Q: The target is the DUF1508 domain-containing protein from Burkholderiales.

Target sequence: MIVRFNIDPFEDGQFEYRVTHEGEDLFADAGLSGIEECIAAATDGLGRDAVAAEVAYKGIVSGTYALASLALVSAQIAEHALQTTTAIEEVSHTRDADS

Starting minibinder: SKDEIIEILRIVLELVEDFLEEFDEDNGEDYNEIFEALLEFLDKYKGFKLVQYLAEYVENMRENVKNGEEFVELLGAFARMLKQDIEIIEERSQ

Predicted complex (target, then binder):
Amino acid sequence: MIVRFNIDPFEDGQFEYRVTHEGEDLFADAGLSGIEECIAAATDGLGRDAVAAEVAYKGIVSGTYALASLALVSAQIAEHALQTTTAIEEVSHTRDADS
Amino acid sequence: SKDEIIEILRIVLELVEDFLEEFDEDNGEDYNEIFEALLEFLDKYKGFKLVQYLAEYVENMRENVKNGEEFVELLGAFARMLKQDIEIIEERSQ
């Protein structure tokens, strides 16, 4: 099964995550210090049926990763998630000529 | 431009939906050719940061796909993401 890591800002520079499958909440936590920490915590909580996860930051998906990748390159995944969300937010505010 | 990005995303979404409709995992169609076609299209527009990150998404999907069933599932997830991205960008356009 492919799950989704839904990562969002929380209060005071903290982060929260929700792990979902087909829109159903499987588990969640809050008060984490960063996107990478959310990915790591969510990965540790996965059952044996999960084979991959979509990573979404602020509702914007940046990639789908196998469990091995989630564990080994979580920092790179977090950076890509932040960059993807930032790019979409930038385009959303960009004038036609500035794209 | 915003309009140009939306047009690119719509074209990519149409390509993905056509690939999903035509792909037959039982006939041994090589999904690697579909990934190559997507990456080739995205490369034309790599001057846009978002397109660079979409290409990275496609490369990561390609690295995780082991069979045709996973291909359909992951490409479907990509299509849903593209729809979502278009909606987000358009919502801010009003």
């Amino acid at each position: 099964m492919i799950v989704r890591f839904n990562i969002d800002p929380f209060e005071d520079g903290q982060f929260e995550y929700r792990v979902t499958h087909e829109g159903e909440d499987l588990f969640a936590d809050a008060g984490l210090s960063g996107i990478e920490e959310c990915i790591a915590a969510a990965t540790d909580g996965l059952g044996r049926d999960a084979v991959a996860a979509e990573v979404a930051y602020k509702g914007i998906v940046s990639g789908t990763y196998a469990l091995a990748s989630l564990a080994l390159v979580s920092a790179q995944i977090a950076e890509h998630a932040l960059q993807t969300t930032t790019a979409i937010e930038e385009v959303s505010h960009t004038r036609d000529a500035d794209s | 431009s915003k309009d140009e990005i939306i047009e690119i995303l719509r074209i990519v979404l149409e390509l993905v939906e056509d690939f999903l409709e035509e792909f037959d995992e039982d006939n041994g169609e090589d999904y690697n050719e579909i990934f190559e076609a997507l990456l080739e299209f995205l490369d034309k527009y790599k001057g846009f940061k978002l397109v660079q990150y979409l290409a990275e998404y496609v490369e990561n999907m390609r690295e995780n796909v082991k069979n045709g069933e996973e291909f359909v599932e992951l490409l479907g997830a990509f299509a849903r993401m593209l729809k979502q991205d278009i909606e987000i960008i358009e919502e801010r356009s009003q």

A: Every structure and effect discussed here is a computed prediction, not a measurement.

Q: If we introduce S1M, should we expect the binder to improve?

A: Yes, an improvement is expected, and S1M becomes the incumbent. The binder's N-terminal serine hydrogen-bonds to target D96, whereas methionine only grazes target T94. Binder D3 also stops sitting near the like-charged D96, which may relieve repulsion, but the contacts offer no clear explanation.

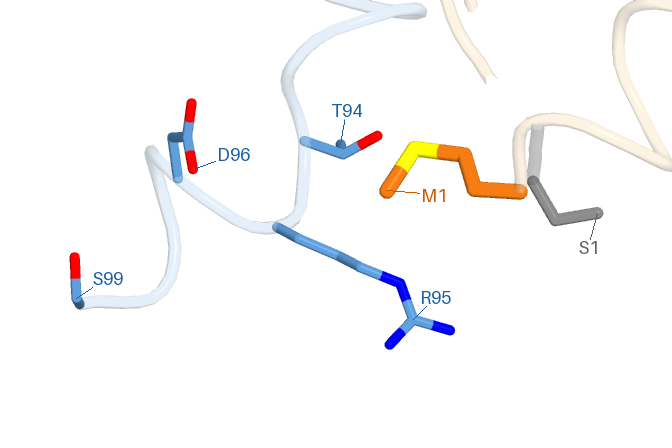
S1M near target T94, R95, D96 and S99, with the old side chain gray, the new one orange and target residues blue. Throughout, dashed lines are the polar contacts of just the one model drawn; the text follows the consensus of the predictions, so the two can differ.

Q: Should Y57H+M81Q+Q84N bind worse than the incumbent?

A: No, it is predicted to bind about the same, so the incumbent stays. On binder helix 3, histidine keeps tyrosine's hydrogen bond to the target T64 backbone. On helix 4, Q81 and N84 add bonds to the backbone of target S62 and V61. These may only repay the cost of burying polar groups.

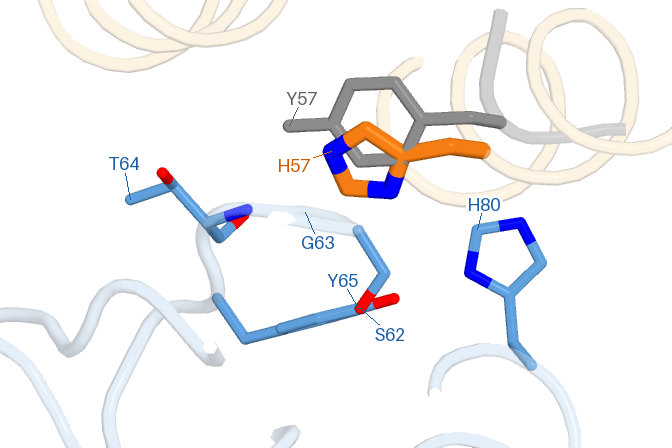
Y57H beside target S62, G63, T64, Y65 and H80.

Q: Would you expect D85N to help the binder engage the target?

A: Yes, it should help, and it is carried forward. Both side chains rest against target I88, where a neutral amide is probably easier to bury than a carboxylate. Neighboring binder Q84 also gains hydrogen bonds to the backbone of target G59 and V61.

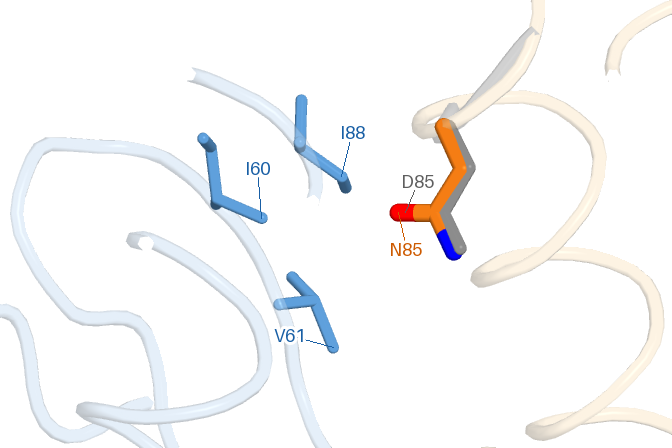
D85N with target I60, V61 and I88.

Q: What is the expected affinity change for L50F+N64T+R92F?

A: A large predicted decrease, so it is dropped. In the incumbent, binder L50 lies against target A87 and I88, N64 brushes target S69, and R92 meets target S92. The variant cannot be placed reliably. The new rings may crowd the target helix, but no single edit can be blamed.

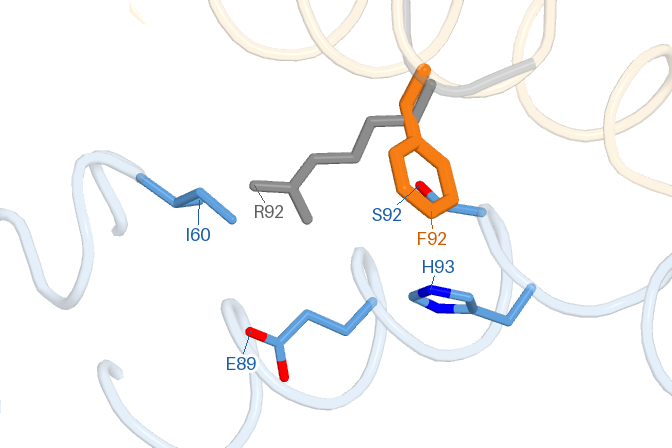
R92F overlaid on the earlier design's pose, near target I60, E89, S92 and H93.

Q: Should Y53T+I89Y be avoided?

A: Yes, predicted binding drops sharply. Binder Y53 covers target Q83 and A87, and binder I89 meets target V91. Threonine is short and a poor helix former, while tyrosine may be too bulky at 89. With no dependable model of this complex, both explanations remain guesses.

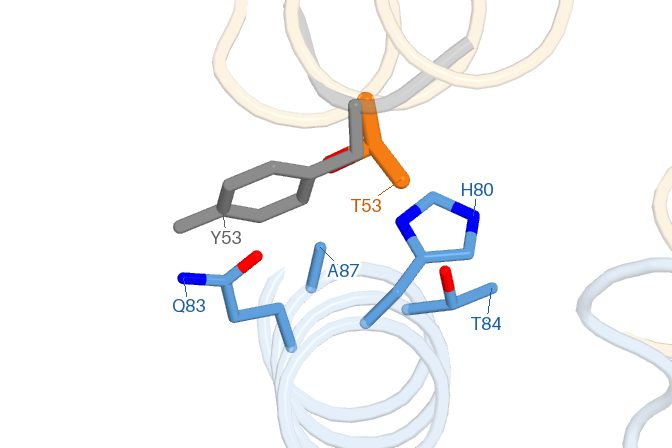
Y53T overlaid on the earlier design's pose, near target H80, Q83, T84 and A87.

Q: If we introduce Y53L+N60Y, should we expect an improvement?

A: Yes, one is expected, and both edits are kept. Binder L53 gives up target A87 but settles against H80 and Q83, with its backbone hydrogen-bonded to H80. Where binder N60 hardly reaches target Y65, tyrosine lies against Y65 and S69 and bonds to S69 and the A66 backbone. That combination of ring and hydroxyl plausibly helps, though the edits share the credit.

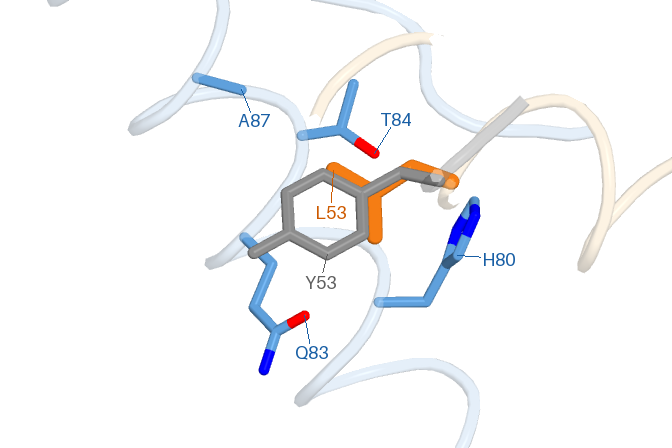
Y53L against target H80, Q83, T84 and A87.

Q: Should L53F+I88L bind worse than the incumbent?

A: Yes, it is predicted to be worse. Phenylalanine keeps the backbone bond to target H80 but shifts its packing from H80 to A87. Binder L88 still meets target I60, yet binder Q84 loses its bond to the target V61 backbone. Either change in shape could unsettle the fit.

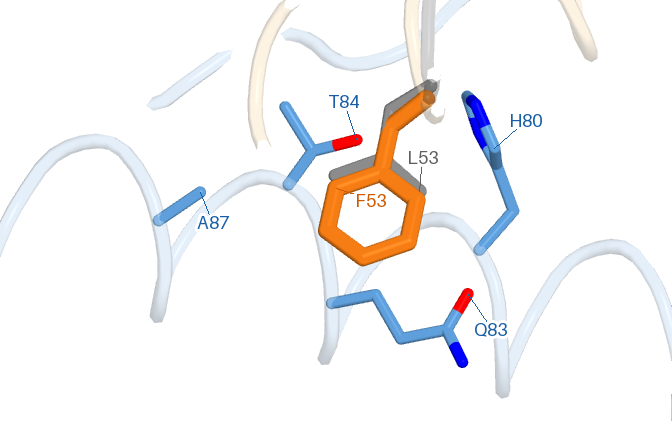
L53F against target H80, Q83, T84 and A87.

Q: Would you expect E56D+Y57R to help engagement?

A: No, it should hinder it. Binder E56 rests on target H80, which the shorter aspartate scarcely reaches. Arginine at 57 retains the bond to the target T64 backbone and reaches H80, but no longer packs against T64. A flat ring may suit that strand better.

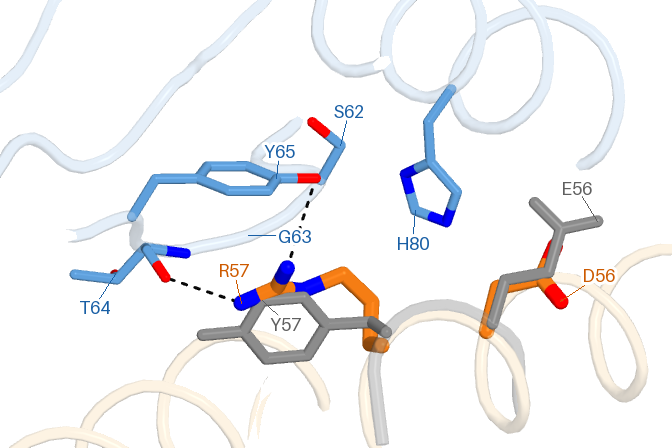
Y57R and E56D near target S62, G63, T64, Y65 and H80.

Q: What affinity change is expected for F41H+E59Q+E73Q?

A: None to speak of is predicted, so the incumbent stands. Binder positions 41 and 59 make no lasting target contact before or after. Position 73 loses its contact with target I2, which appears to matter little.

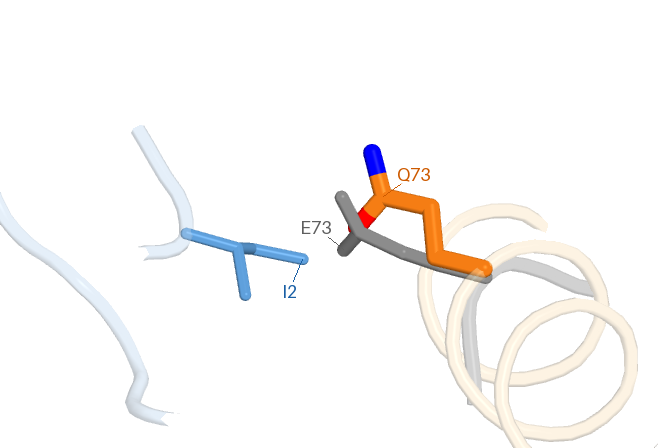
E73Q near target I2.

Q: Should E56L+S93Q be avoided?

A: Not necessarily; it is predicted to be neutral, though it is not adopted. Leucine rests on target H80 as glutamate does, suggesting that reach matters more than charge at binder position 56. Binder Q93 gives up only a faint contact with target S92.

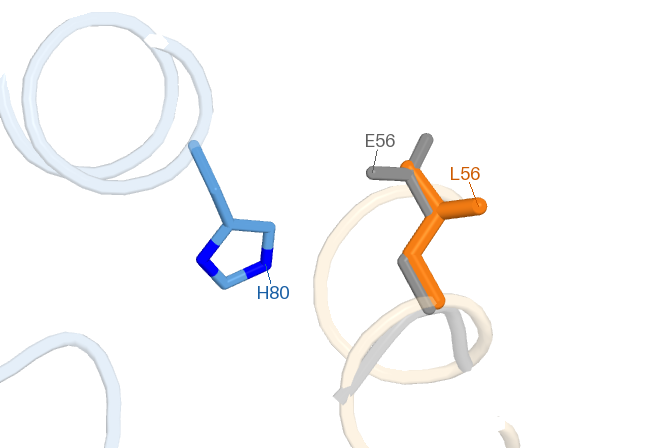
E56L beside target H80.

Q: If we introduce K2I+E73V, should the binder improve?

A: No, expect no meaningful change, and the incumbent remains. On binder helix 1, position 2 trades target V91 for the loop residues T94 and R95. Binder V73 only skims target I2. Added hydrophobicity seems to buy little at these edges.

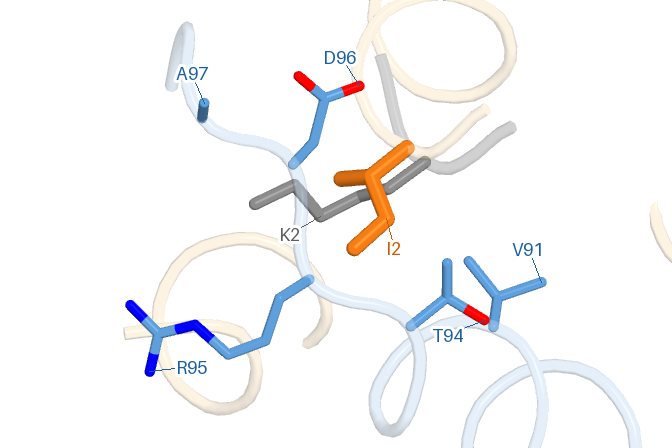
K2I near target V91, T94, R95, D96 and A97.

Q: Should K2M+Q84M+N85L bind worse than the incumbent?

A: Yes, weaker binding is predicted. Binder M84 still lies against target V61 but loses glutamine's hydrogen bonds to the G59 and V61 backbone, probably leaving those groups without good partners. Binder L85 keeps its contact with target I88, while binder M2 nearly lets go of target V91.

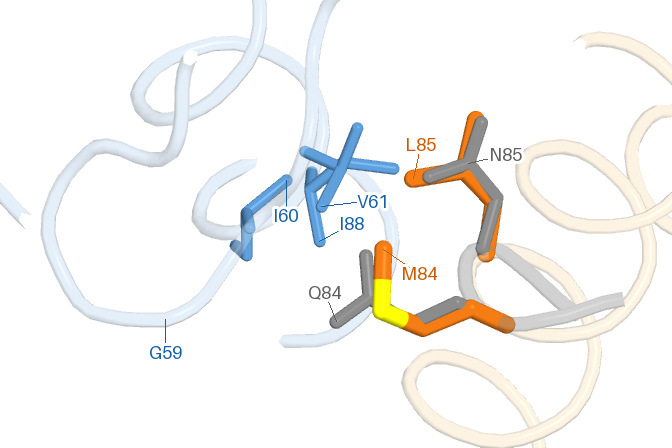
Q84M and N85L with target G59, I60, V61 and I88.

Q: Would you expect L50S to help engagement?

A: No, it should hinder it. Leucine on binder helix 3 covers target A87 and I88, while serine just grazes A87. As this is the only edit, it points to a need for nonpolar bulk against that patch.

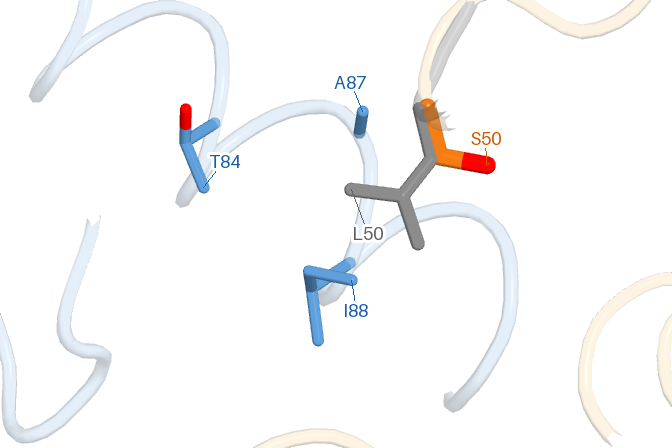
L50S near target T84, A87 and I88.

Q: What is the expected affinity change for Y57H+I88A?

A: A predicted increase, making this the incumbent. Binder H57 preserves tyrosine's contacts with target G63, T64 and Y65. Alanine at binder 88 largely withdraws from target I60, while binder N85 gains a bond to the target V61 backbone and binder I89 reaches target I88. The smaller residue may let helix 4 seat more closely, although neither edit is isolated.

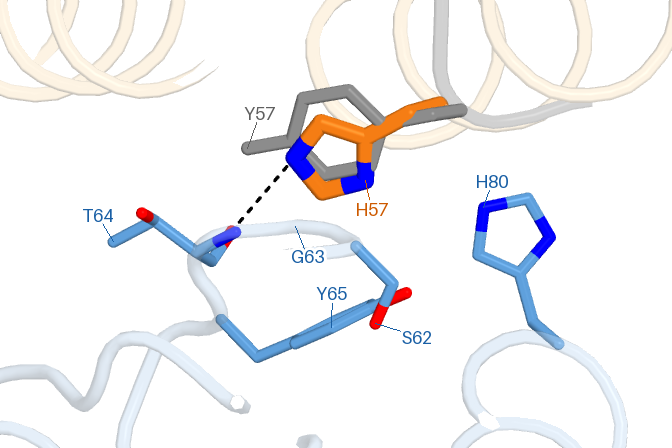
Y57H alongside target S62, G63, T64, Y65 and H80.

Q: Should I5V+L74F be avoided?

A: No, it boosts predicted binding, and both edits go forward. Binder V5 keeps isoleucine's contact with target V91. On helix 4, leucine meets only target T64, whereas phenylalanine spreads across T64, Y65 and A66. Broader coverage of the strand is the likelier source of the gain.

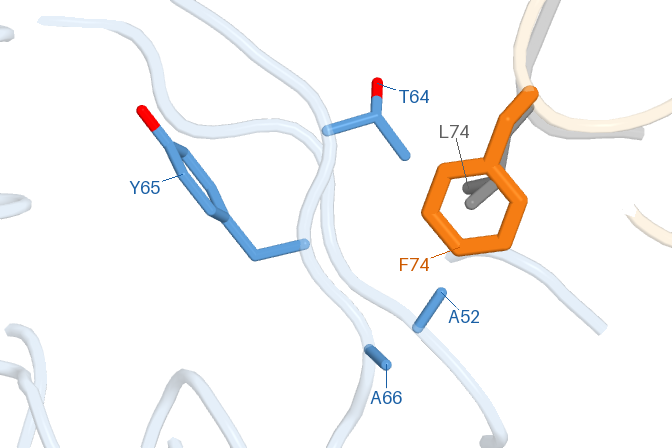
L74F near target A52, T64, Y65 and A66.

Q: If we introduce K2E+V5L+E56D, should we expect an improvement?

A: No, expect a decline. Binder E2 adds a contact with target R95, but L5 slips almost off target V91, and D56 loses glutamate's hydrogen bond and packing with target H80. Binder I89 also leaves V91. E56D again accompanies a predicted loss, though again in company.

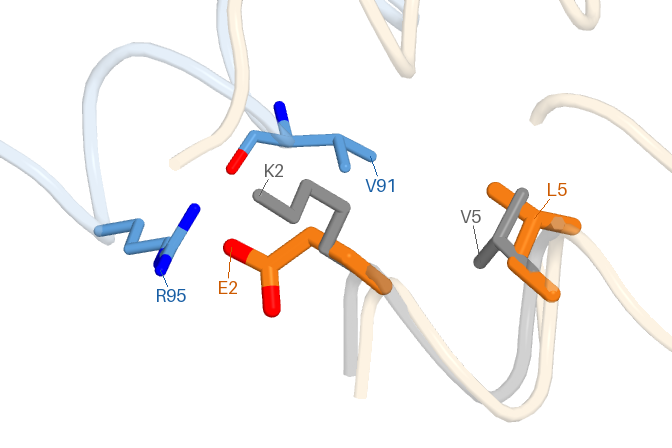
K2E and V5L near target V91 and R95.

Q: Should M1F+K2R+R92L bind worse than the incumbent?

A: Yes, it is predicted to be worse. Binder positions 1 and 2 both stay on target V91. Binder R92 has a salt bridge to target E89, a bond to the K58 backbone and packing against I60, and leucine trades these for contact with target S92. That loss could matter, as could the bulkier N-terminus.

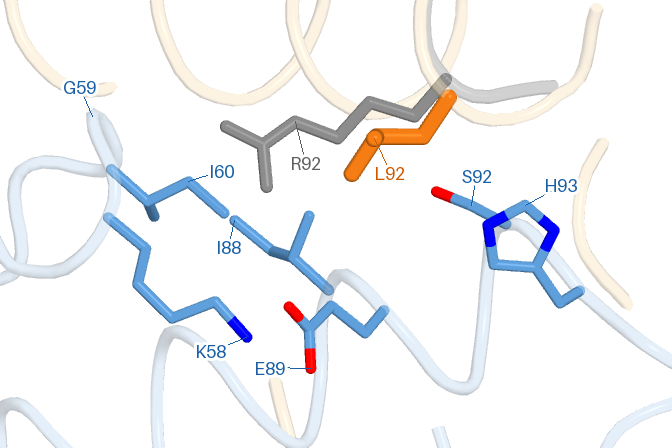
R92L among target K58, G59, I60, I88, E89, S92 and H93.

Q: Would you expect M1S+Q84N+R92L to help engagement?

A: Yes, it should help, and it becomes the incumbent. The restored binder S1 leaves target V91 and just brushes R95. Binder N84 keeps both bonds to the target G59 and V61 backbone with a shorter side chain, and binder A88 now rests on target I60, suggesting a snugger fit. Binder L92 lies against target E89. Since R92L appears in both a predicted loss and a predicted gain, arginine's salt bridge looks dispensable.

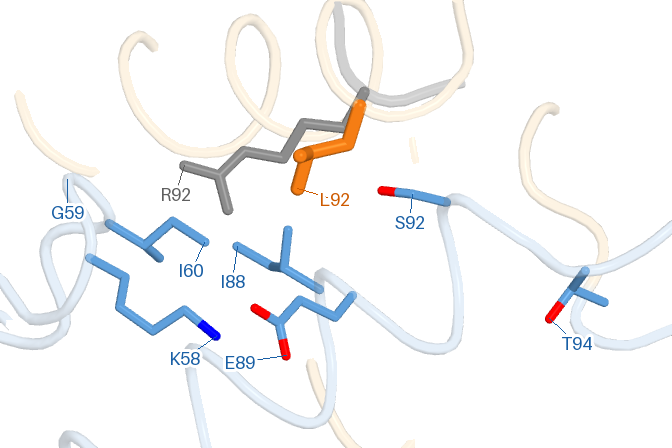
R92L among target K58, G59, I60, I88, E89, S92 and T94.

Q: Which design is best overall?

A: That last one, which is predicted to bind far better than the start and has a confidently modelled interface. It carries I5V+Y53L+Y57H+N60Y+L74F+Q84N+D85N+I88A+R92L.

Final sequence: SKDEVIEILRIVLELVEDFLEEFDEDNGEDYNEIFEALLEFLDKYKGFKLVQLLAEHVEYMRENVKNGEEFVEFLGAFARMLKNNIEAIEELSQ

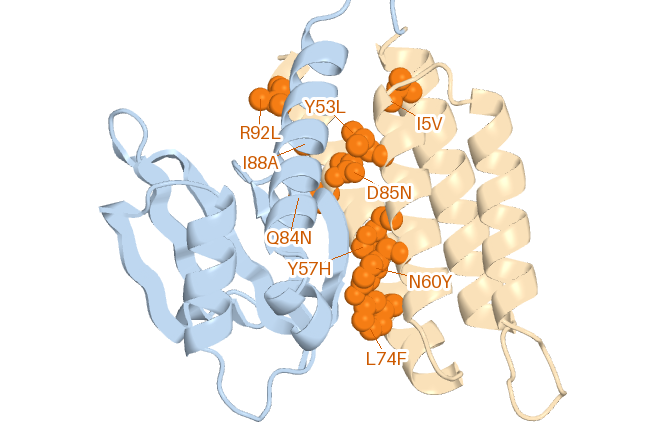
The final complex, with the target pale blue, the binder pale orange and side chains that differ from the start as orange spheres.

Q: What does this target want from a binder?

A: The predictions favor covering two surfaces, chiefly with binder helices 3 and 4. Along the target strand from I60 to A66, they favor rings at binder 57, 60 and 74, with H57 and Y60 also hydrogen-bonding to the backbone. Neutral amides at binder 84 and 85 satisfy the target backbone around G59 and V61, and a small residue at binder 88 fits beside target I60. Binder M81 rests on the same strand, and binder R80 pairs with target E54.

Along the target helix from H80 to V91, they favor aliphatic side chains: leucine at binder 50 and 53, isoleucine at 89 and valine at 5. Binder 56 appears to need enough length to reach target H80, while 41, 59, 73 and 93 seem tolerant.

The clearest things to avoid are serine at binder 50 and a return to aspartate at 85. With less certainty, because the edits come in groups, the predictions also disfavor aspartate at 56, arginine at 57, nonpolar replacements for the amides at 84 and 85, and large rings at 50, 89 or 92.